Mutational analysis of a minibinder against glutamyl-tRNA amidotransferase

The target was glutamyl-tRNA amidotransferase from Candidatus Shapirobacteria.

Target sequence: MAILTQIENDLKTALKARDGTTVATVRVLLAEIRNQQIALHGSKDETLKDEHIVALVRQEIKKRREAIQLYQQGKRPELAEKEKKEMEILSKYLPQQISAEELEKVVKQAIKEAGAKDSRDFGKVMGVVMAKVKGKADGSQVAEIVKKSLEIFL

Starting binder sequence: SRELRELVKRFIERYRERIDAYAESDEDFDFEAFRGLLREFAGGRDFDEDDAEEYINDYIALKRRRRKSEELAEAAREINGDR

Computed backbone of the complex, before any changes:
């Protein structure tokens, strides 16, 4: 089932269940997806590929993560908790995530395959890793691990 | 379509106070209250009313999120006021 179809079905289910938090969260996500479809294709009738939708989901999660940090700094735990619930709802649409341990193994293999020797090879290693994980890991997390691996092992 | 999205954009501007009231609250958008007005605004042209409702709901959802983001930015400035 395409991710967009799953998101649309979840909105219908949340409306029937009167789950206001899920409705509000999913409507923002769908609105962003439709805006991106129009920007790329000139019409909302052409669907985005799942990989582009996953990227939008990650952007929406990042916004909530940043809000959580600010609300915690401001001693507003009730608002931080509301953002956490929305982030959990959005996380449902991410593909199964690779563990940190498995990601480190993929990075080590990518270093070998790329013939990487030092930090100047960061871009080459990133390219290999991102092709292998195909959206199962956050690009910022991958970059951090690749950078550390090149600094430590090389 | 692009035409429908522009029609709805102009419709939202015409009825901004009434539509924005939904973004300031948690009330579900009452499209039935606006359906006839939208038909008249379109000058009798046919259009997909389900898509139009969807576009208005998109506007309300994004406006609610932007208002929350603005409140967060103000709170962050107060926390980091000497930064």
């Amino acid at each position: 089932m395409a991710i967009l179809t799953q998101i649309e079905n979840d909105l219908k289910t949340a409306l029937k269940a009167r789950d206001g938090t899920t409705v509000a969260t999913v409507r923002v996500l769908l609105a962003e997806i439709r805006n991106q479809q129009i920007a790329l294709h000139g019409s909302k009738d052409e669907t985005l590929k799942d990989e582009h939708i996953v990227a939008l989901v990650r952007q929406e999660i990042k916004k909530r993560r940043e809000a959580i940090q600010l609300y915690q700094q401001g001693k507003r735990p009730e608002l931080a908790e509301k953002e956490k619930k929305e982030m959990e709802i959005l996380s449902k649409y991410l593909p199964q995530q690779i563990s940190a341990e498995e990601l480190e193994k993929v990075v080590k293999q990518a270093i070998k395959e790329a013939g990487a020797k030092d930090s100047r090879d960061f871009g080459k290693v990133m390219g290999v890793v991102m092709a292998k994980v195909k959206g199962k890991a956050d690009g910022s997390q991958v970059a951090e691990i690749v950078k550390k691996s090149l600094e430590i092992f090389l | 379509s692009r035409e429908l999205r522009e029609l709805v954009k102009r419709f939202i501007e015409r009825y901004r106070e009434r539509i924005d009231a939904y973004a300031e609250s948690d009330e579900d958008f009452d499209f039935e209250a606006f359906r006839g007005l939208l038909r008249e605004f379109a000058g009798g042209r046919d259009f997909d009313e389900d898509d139009a409702e969807e576009y208005i709901n998109d506007y309300i959802a994004l406006k609610r999120r932007r208002r929350k983001s603005e409140e967060l930015a103000e709170a962050a400035r107060e926390i980091n006021g000497d930064r």

All structures and binding outcomes described here were predicted by computation, and none was measured in an assay.

Trial 1. The mutation A61W improved predicted binding relative to the starting sequence. On the binder's third helix, A61 had rested against target R27 and V28. The tryptophan kept both contacts and also reached target A24, plausibly burying more nonpolar surface. Nearby, binder R65 lost its salt bridges to target E83 and E86. The variant became the parent sequence, the best design so far and the basis for further mutation.

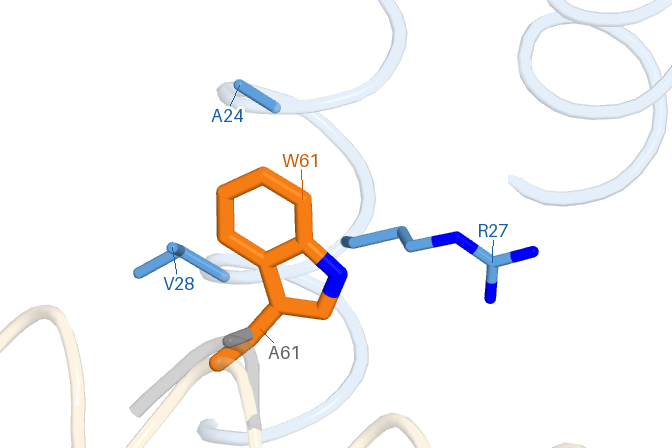
A61W beside target A24, R27 and V28, with the old side chain in gray, the new one in orange and target residues in blue. Each close-up shows one of several predicted models, with close polar atoms joined by dashes; a bond that most other predictions lack is treated as absent in the text.

Trial 2. Carrying R65E, the binder was predicted to bind the target more readily. The arginine, on the third helix, had paired with target E32 and E60 but lay close to the positive K63. The glutamate packed against target V28 and formed a salt bridge with target R64, which apparently outweighed its own proximity to target E60. R65E was kept.

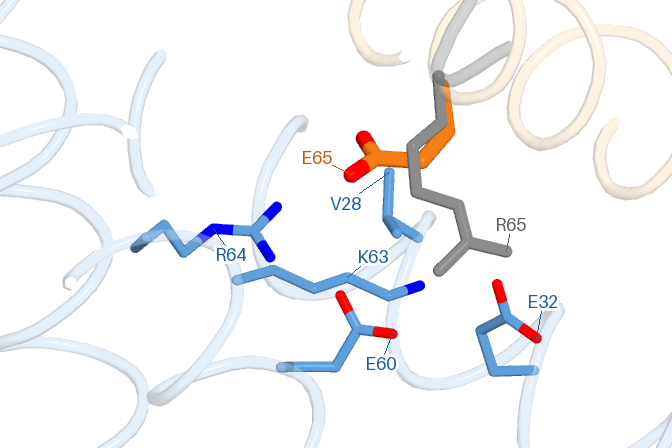
R65E among target V28, E32, E60, K63 and R64.

Trial 3. Owing to N57W, the modelled interaction was undermined. Both side chains lay against target R27 from the third helix, and binder L62 gained a contact with target N35, so the contacts did not explain the loss. The parent sequence was retained.

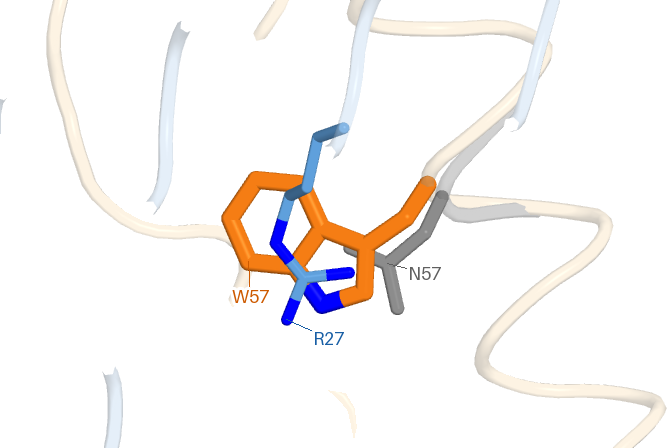
N57W next to target R27.

Trial 4. With E54K introduced, predicted affinity fell sharply. E54, on the third helix, had formed salt bridges with target R27 and R34, whereas the variant could not be placed reliably on the target. A lysine facing two arginines probably turned attraction into repulsion, and the mutation was discarded.

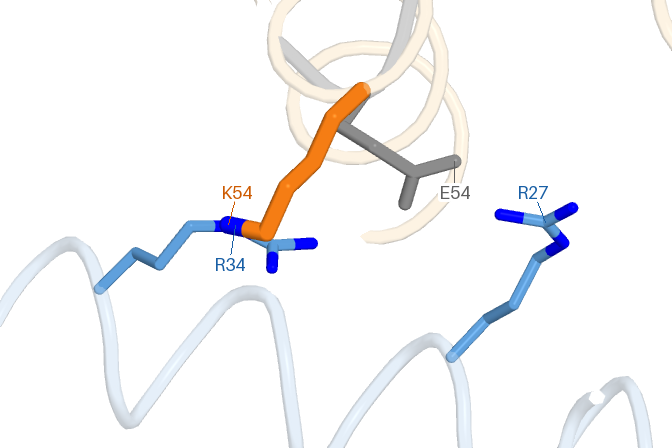
E54K laid onto the earlier design's pose, with target R27 and R34.

Trial 5. With the parent sequence as the baseline, D58N greatly lowered computed affinity. One helical turn beyond binder E54, D58 had packed against target A31 and R34 and formed a salt bridge with the latter. The similarly sized but neutral asparagine left the binding mode uncertain, suggesting that this parent sequence depended on the charge. D58 stayed.

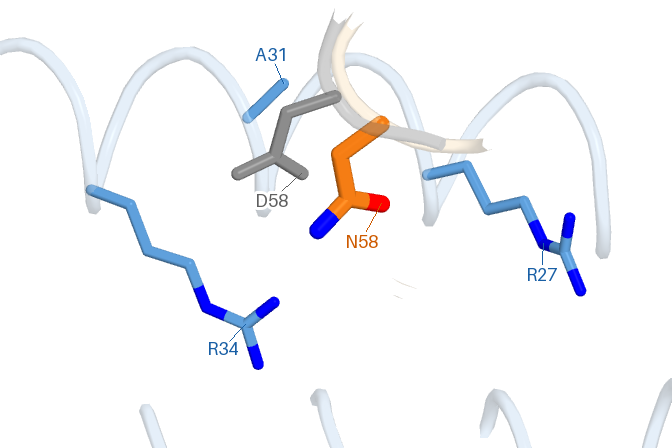
D58N with target R27, A31 and R34.

Trial 6. In the model, D58Y appeared to leave the binder much worse at binding the target. No dependable arrangement of the complex emerged. Tyrosine, like asparagine, could not supply the salt bridge to target R34, and its ring may also have been difficult to fit beside target A31. It was not adopted.

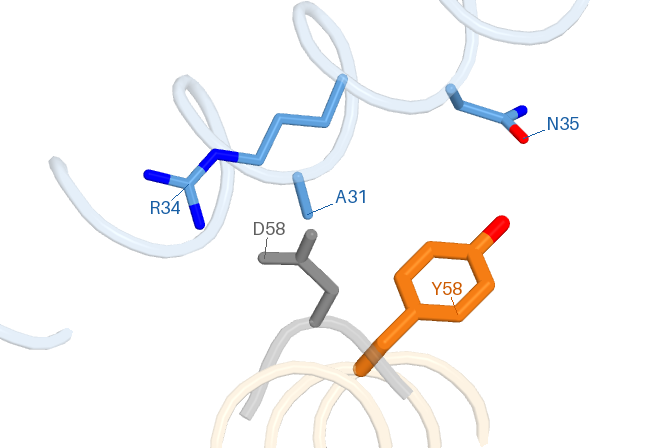
D58Y with target A31, R34 and N35.

Trial 7. The mutation K68E severely weakened predicted binding relative to the parent sequence. K68, on the third helix, had bridged to target E83 and E86, despite lying near target R64. The variant had no well-defined position on the target, plausibly because a carboxylate was repelled by that acidic pair. The lysine was retained.

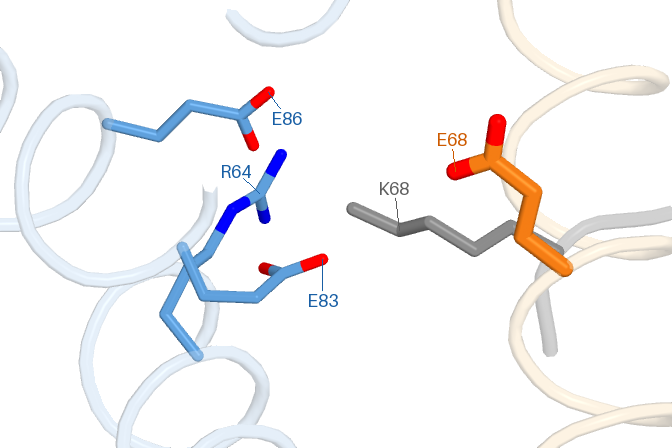
K68E near target R64, E83 and E86.

Trial 8. Bearing W61D, the binder was expected to bind far less readily. The aspartate formed a salt bridge with target R27 but gave up the tryptophan's packing against target A24, R27 and V28, while binder E54 lost its own bridge to R27. The mutation thus seemed to trade one ion pair for another while placing a charge on a largely nonpolar patch. It was dropped.

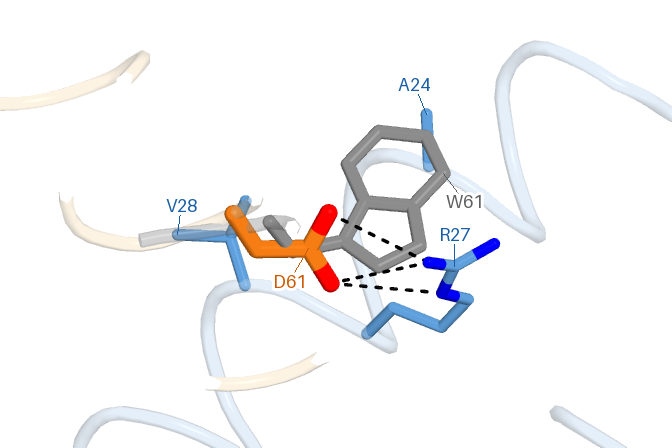
W61D beside target A24, R27 and V28.

Trial 9. As a result of N57D, the computed interaction was strongly undermined. The asparagine had packed against target R27, and an acid might have seemed a natural partner for that arginine, yet no trustworthy complex was obtained. The contacts offered no explanation, and the parent sequence stood.

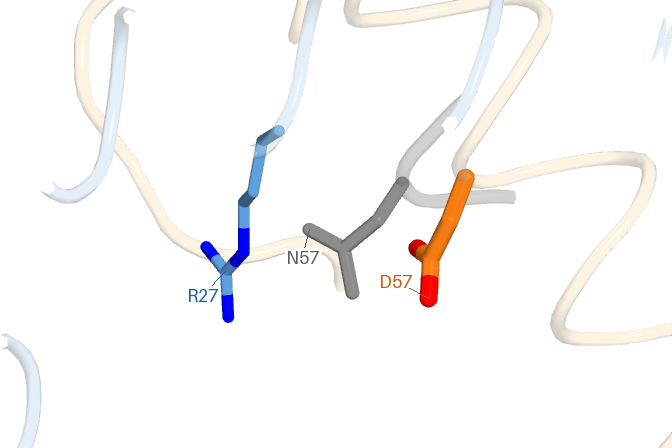
N57D next to target R27.

Trial 10. With N57H introduced, predicted affinity rose. Histidine lay against target R27 just as asparagine had. Its compact ring may have suited the flat guanidinium group better than asparagine, aspartate or the bulkier tryptophan, although the unchanged contacts could not establish this. N57H was carried forward.

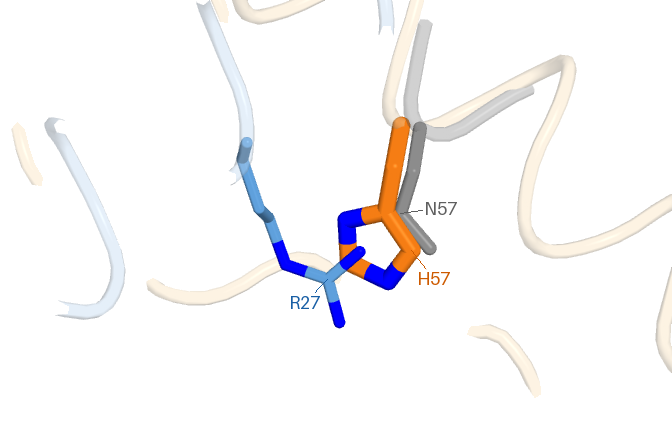
N57H next to target R27.

Trial 11. Against the baseline of the parent sequence, the reversion W61A raised modelled affinity. Alanine gave up target A24 but still touched R27 and V28. Elsewhere, binder D28 and D51 gained salt bridges to target R27 and K44, respectively, and binder E54 lost its bridge to R27 while packing against target R34. Binder R2 and R5 left target S43 and I38. Since tryptophan had been favored before R65E and N57H, the preferred size here seemed to depend on the neighboring residues. The alanine was kept.

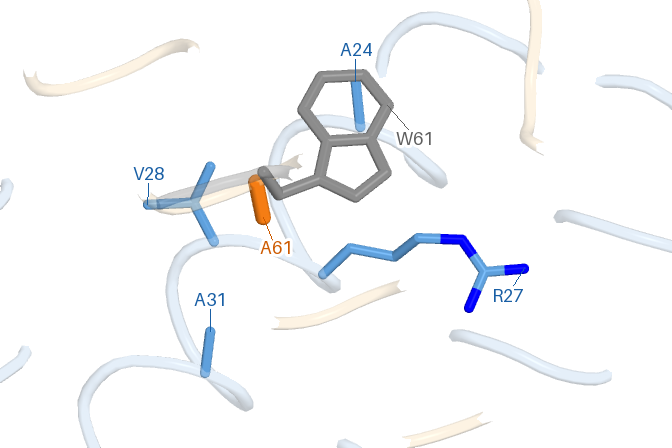
W61A with target A24, R27, V28 and A31.

Trial 12. In the model, D28I+A75V appeared to make the binder better at binding the target. In a binder loop, residue 28 exchanged its salt bridge with target R27 for packing against target L15, R18, G20 and V23, a patch offering nonpolar surface to an isoleucine. Binder D26 also settled against target G20 and T21, hydrogen bonding to the latter. On the third helix, V75 reached target Y71 where alanine had made no lasting contact, while binder Y55 left target K44. Neither mutation was tested alone, and both entered the parent sequence.

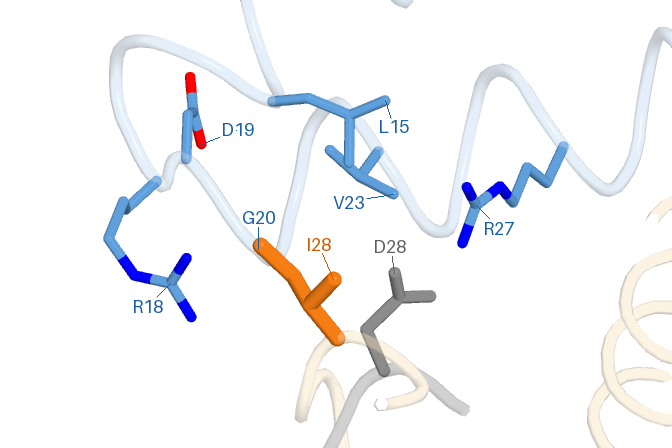
D28I among target L15, R18, D19, G20, V23 and R27.

Trial 13. The mutation E65D left predicted binding essentially unchanged relative to the parent sequence. The glutamate had touched target V28 and bridged to target K63 and R64. Of these, the shorter aspartate kept only the K63 bridge, and it too lay near target acids. Negative charge may therefore have mattered more than reach. E65 remained.

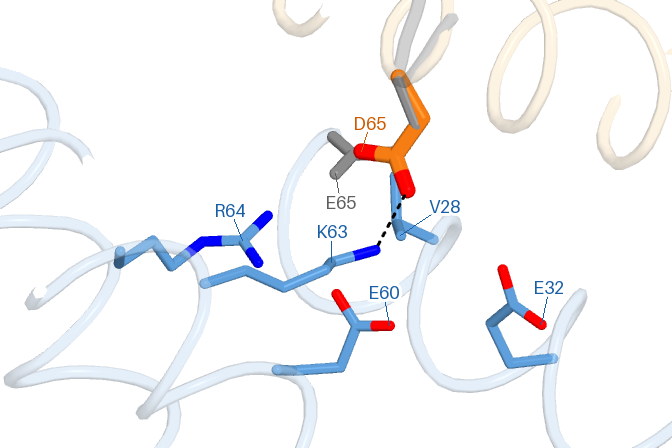
E65D among target V28, E32, E60, K63 and R64.

Trial 14. Carrying R83F, the binder was predicted to bind much as before. Neither side chain made a persistent target contact from the binder's C-terminal loop, which probably explained the indifference to so large a chemical change. The mutation was not kept.

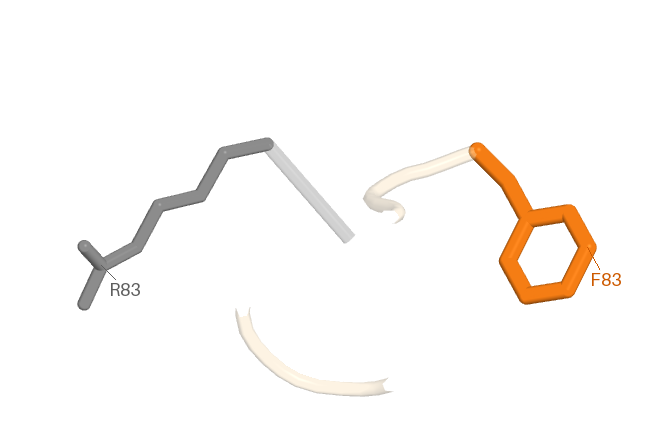
R83F, with the old binder laid onto the new pose and no target residue near enough to draw.

Trial 15. Because of E65W+L72W, the modelled interaction was undermined. W65 only grazed target K63, forfeiting the glutamate's salt bridges and its contact with target V28. Further along the helix, W72 kept the leucine's packing against target A67 and L70, but packing against Y71 gave way to a backbone hydrogen bond. Binder V75 and A76 gained target L70, whereas binder A61 and L62 lost target R27 and A31, respectively. The missing salt bridges were a plausible cause, but the two mutations could not be separated, and both were discarded.

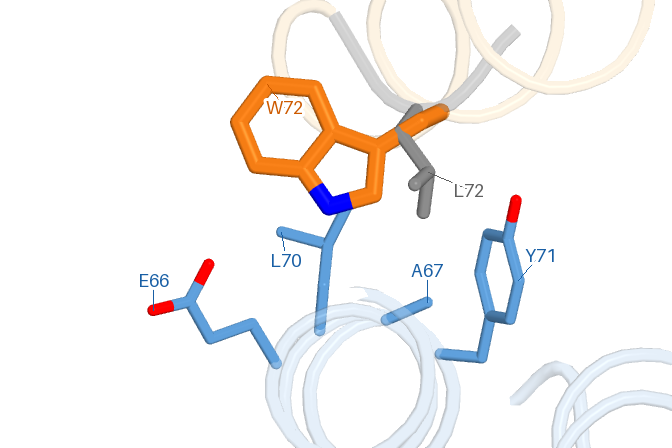
L72W beside target E66, A67, L70 and Y71.

Trial 16. With E65A+V75F introduced, computed affinity fell. A65 made no salt bridges and only brushed target V28. F75 extended the valine's contact with target Y71 to G74 and R76, but binder D26 lost its hold on target G20 and T21. The wider aromatic contact either failed to offset these losses or contributed to them by shifting the binder. Neither mutation was kept.

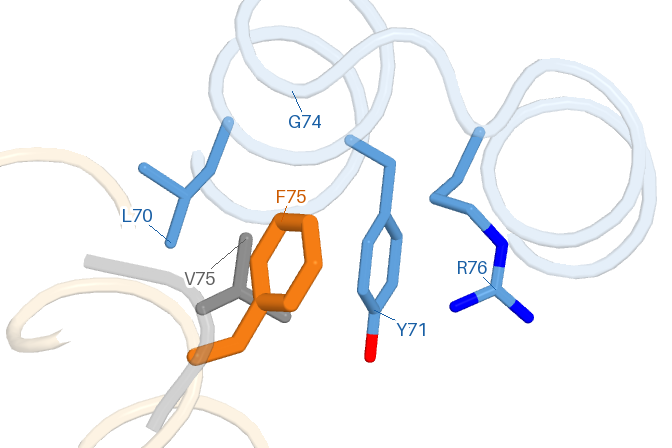
V75F beside target L70, Y71, G74 and R76.

Trial 17. Taking the parent sequence as the baseline, R64F in the binder lowered predicted affinity. This third-helix arginine had packed against target A24 and paired with target E86, despite the nearby positive charges of the target's own R64 and K82. Phenylalanine scarcely reached E86, and binder D26 again parted from target G20 and T21. Either loss could have contributed, and the arginine was retained.

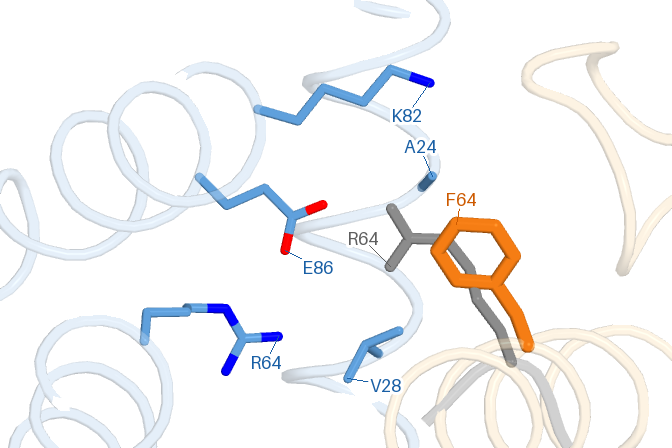
Binder R64F with target A24, V28, R64, K82 and E86.

Trial 18. In the model, D58N, tried on the current parent sequence, appeared to leave binding no better or worse. Asparagine kept the contact with target A31 and lost the salt bridge to target R34. The same mutation had been very costly in trial 5, so contacts acquired since then may have made this bridge dispensable. The parent sequence kept D58.

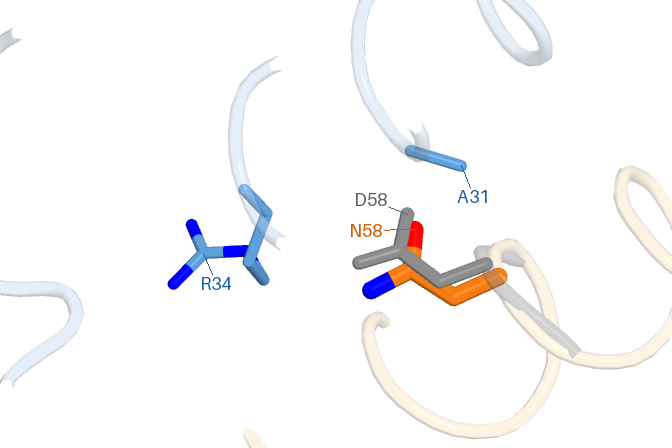
D58N with target A31 and R34.

Trial 19. The mutation L62R left predicted binding about level with that of the parent sequence. Leucine had packed against target A31 from the third helix, whereas arginine made only glancing contact, and binder A61 lost its contact with target R27. This packing apparently contributed little. L62R was not adopted.

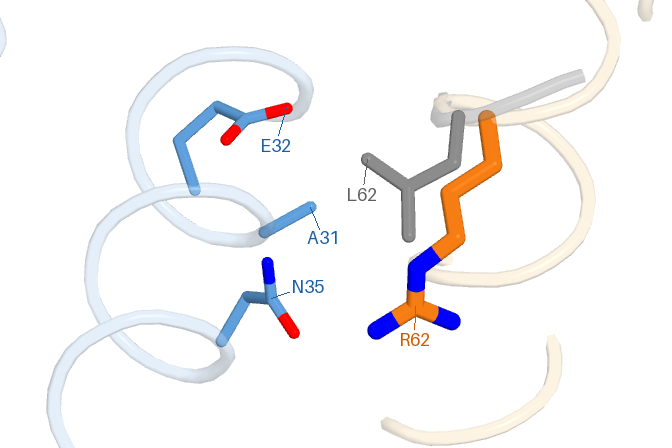
L62R near target A31, E32 and N35.

The best design overall was that of trial 12, which differed from the start by D28I+N57H+R65E+A75V. It was predicted to bind far better than the starting sequence, through a confidently modelled interface.

Final binder sequence: SRELRELVKRFIERYRERIDAYAESDEIFDFEAFRGLLREFAGGRDFDEDDAEEYIHDYIALKRERRKSEELAEVAREINGDR

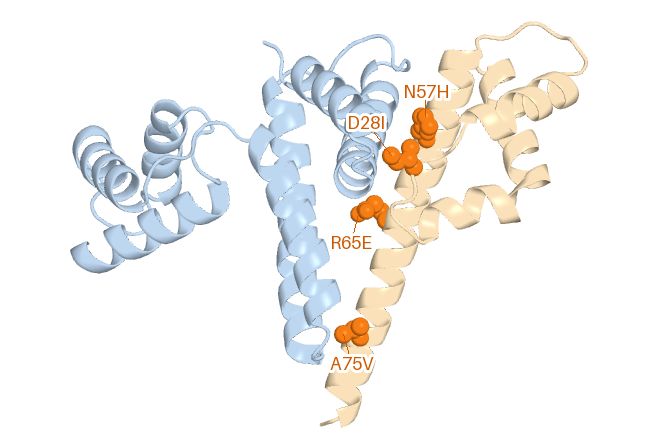
The whole final complex, with the target in pale blue, the binder in pale orange and side chains that differ from the start as orange spheres.

Taken together, the predictions favored a third helix whose charges matched the target locally. This meant acids at binder 54, facing target R34 and K44, and at binder 65, facing target K63 and R64, where glutamate and aspartate served about equally. It also meant basic residues at binder 64, facing target E86, and 68, facing E83 and E86. An aspartate at binder 58, paired with target R34, mattered greatly in an earlier design but could later be replaced by asparagine.

For packing, the predictions favored histidine at binder 57, which in the final model also hydrogen bonded to target R27, and, in that setting, alanine at 61 against target R27 and V28. Aliphatic side chains flanked this region, with binder I28 on the patch around target L15 and V23, and binder L72, V75 and I79 along target A67 to G74, although I28 and V75 were supported only as a pair. Binder positions 62 and 83 tolerated the changes tried. The predictions argued against charge reversal at binder 54 or 68, aspartate at 57 or 61, large aromatic residues at 57, 58 or 64, and removing the acid at 65 while enlarging 72 or 75.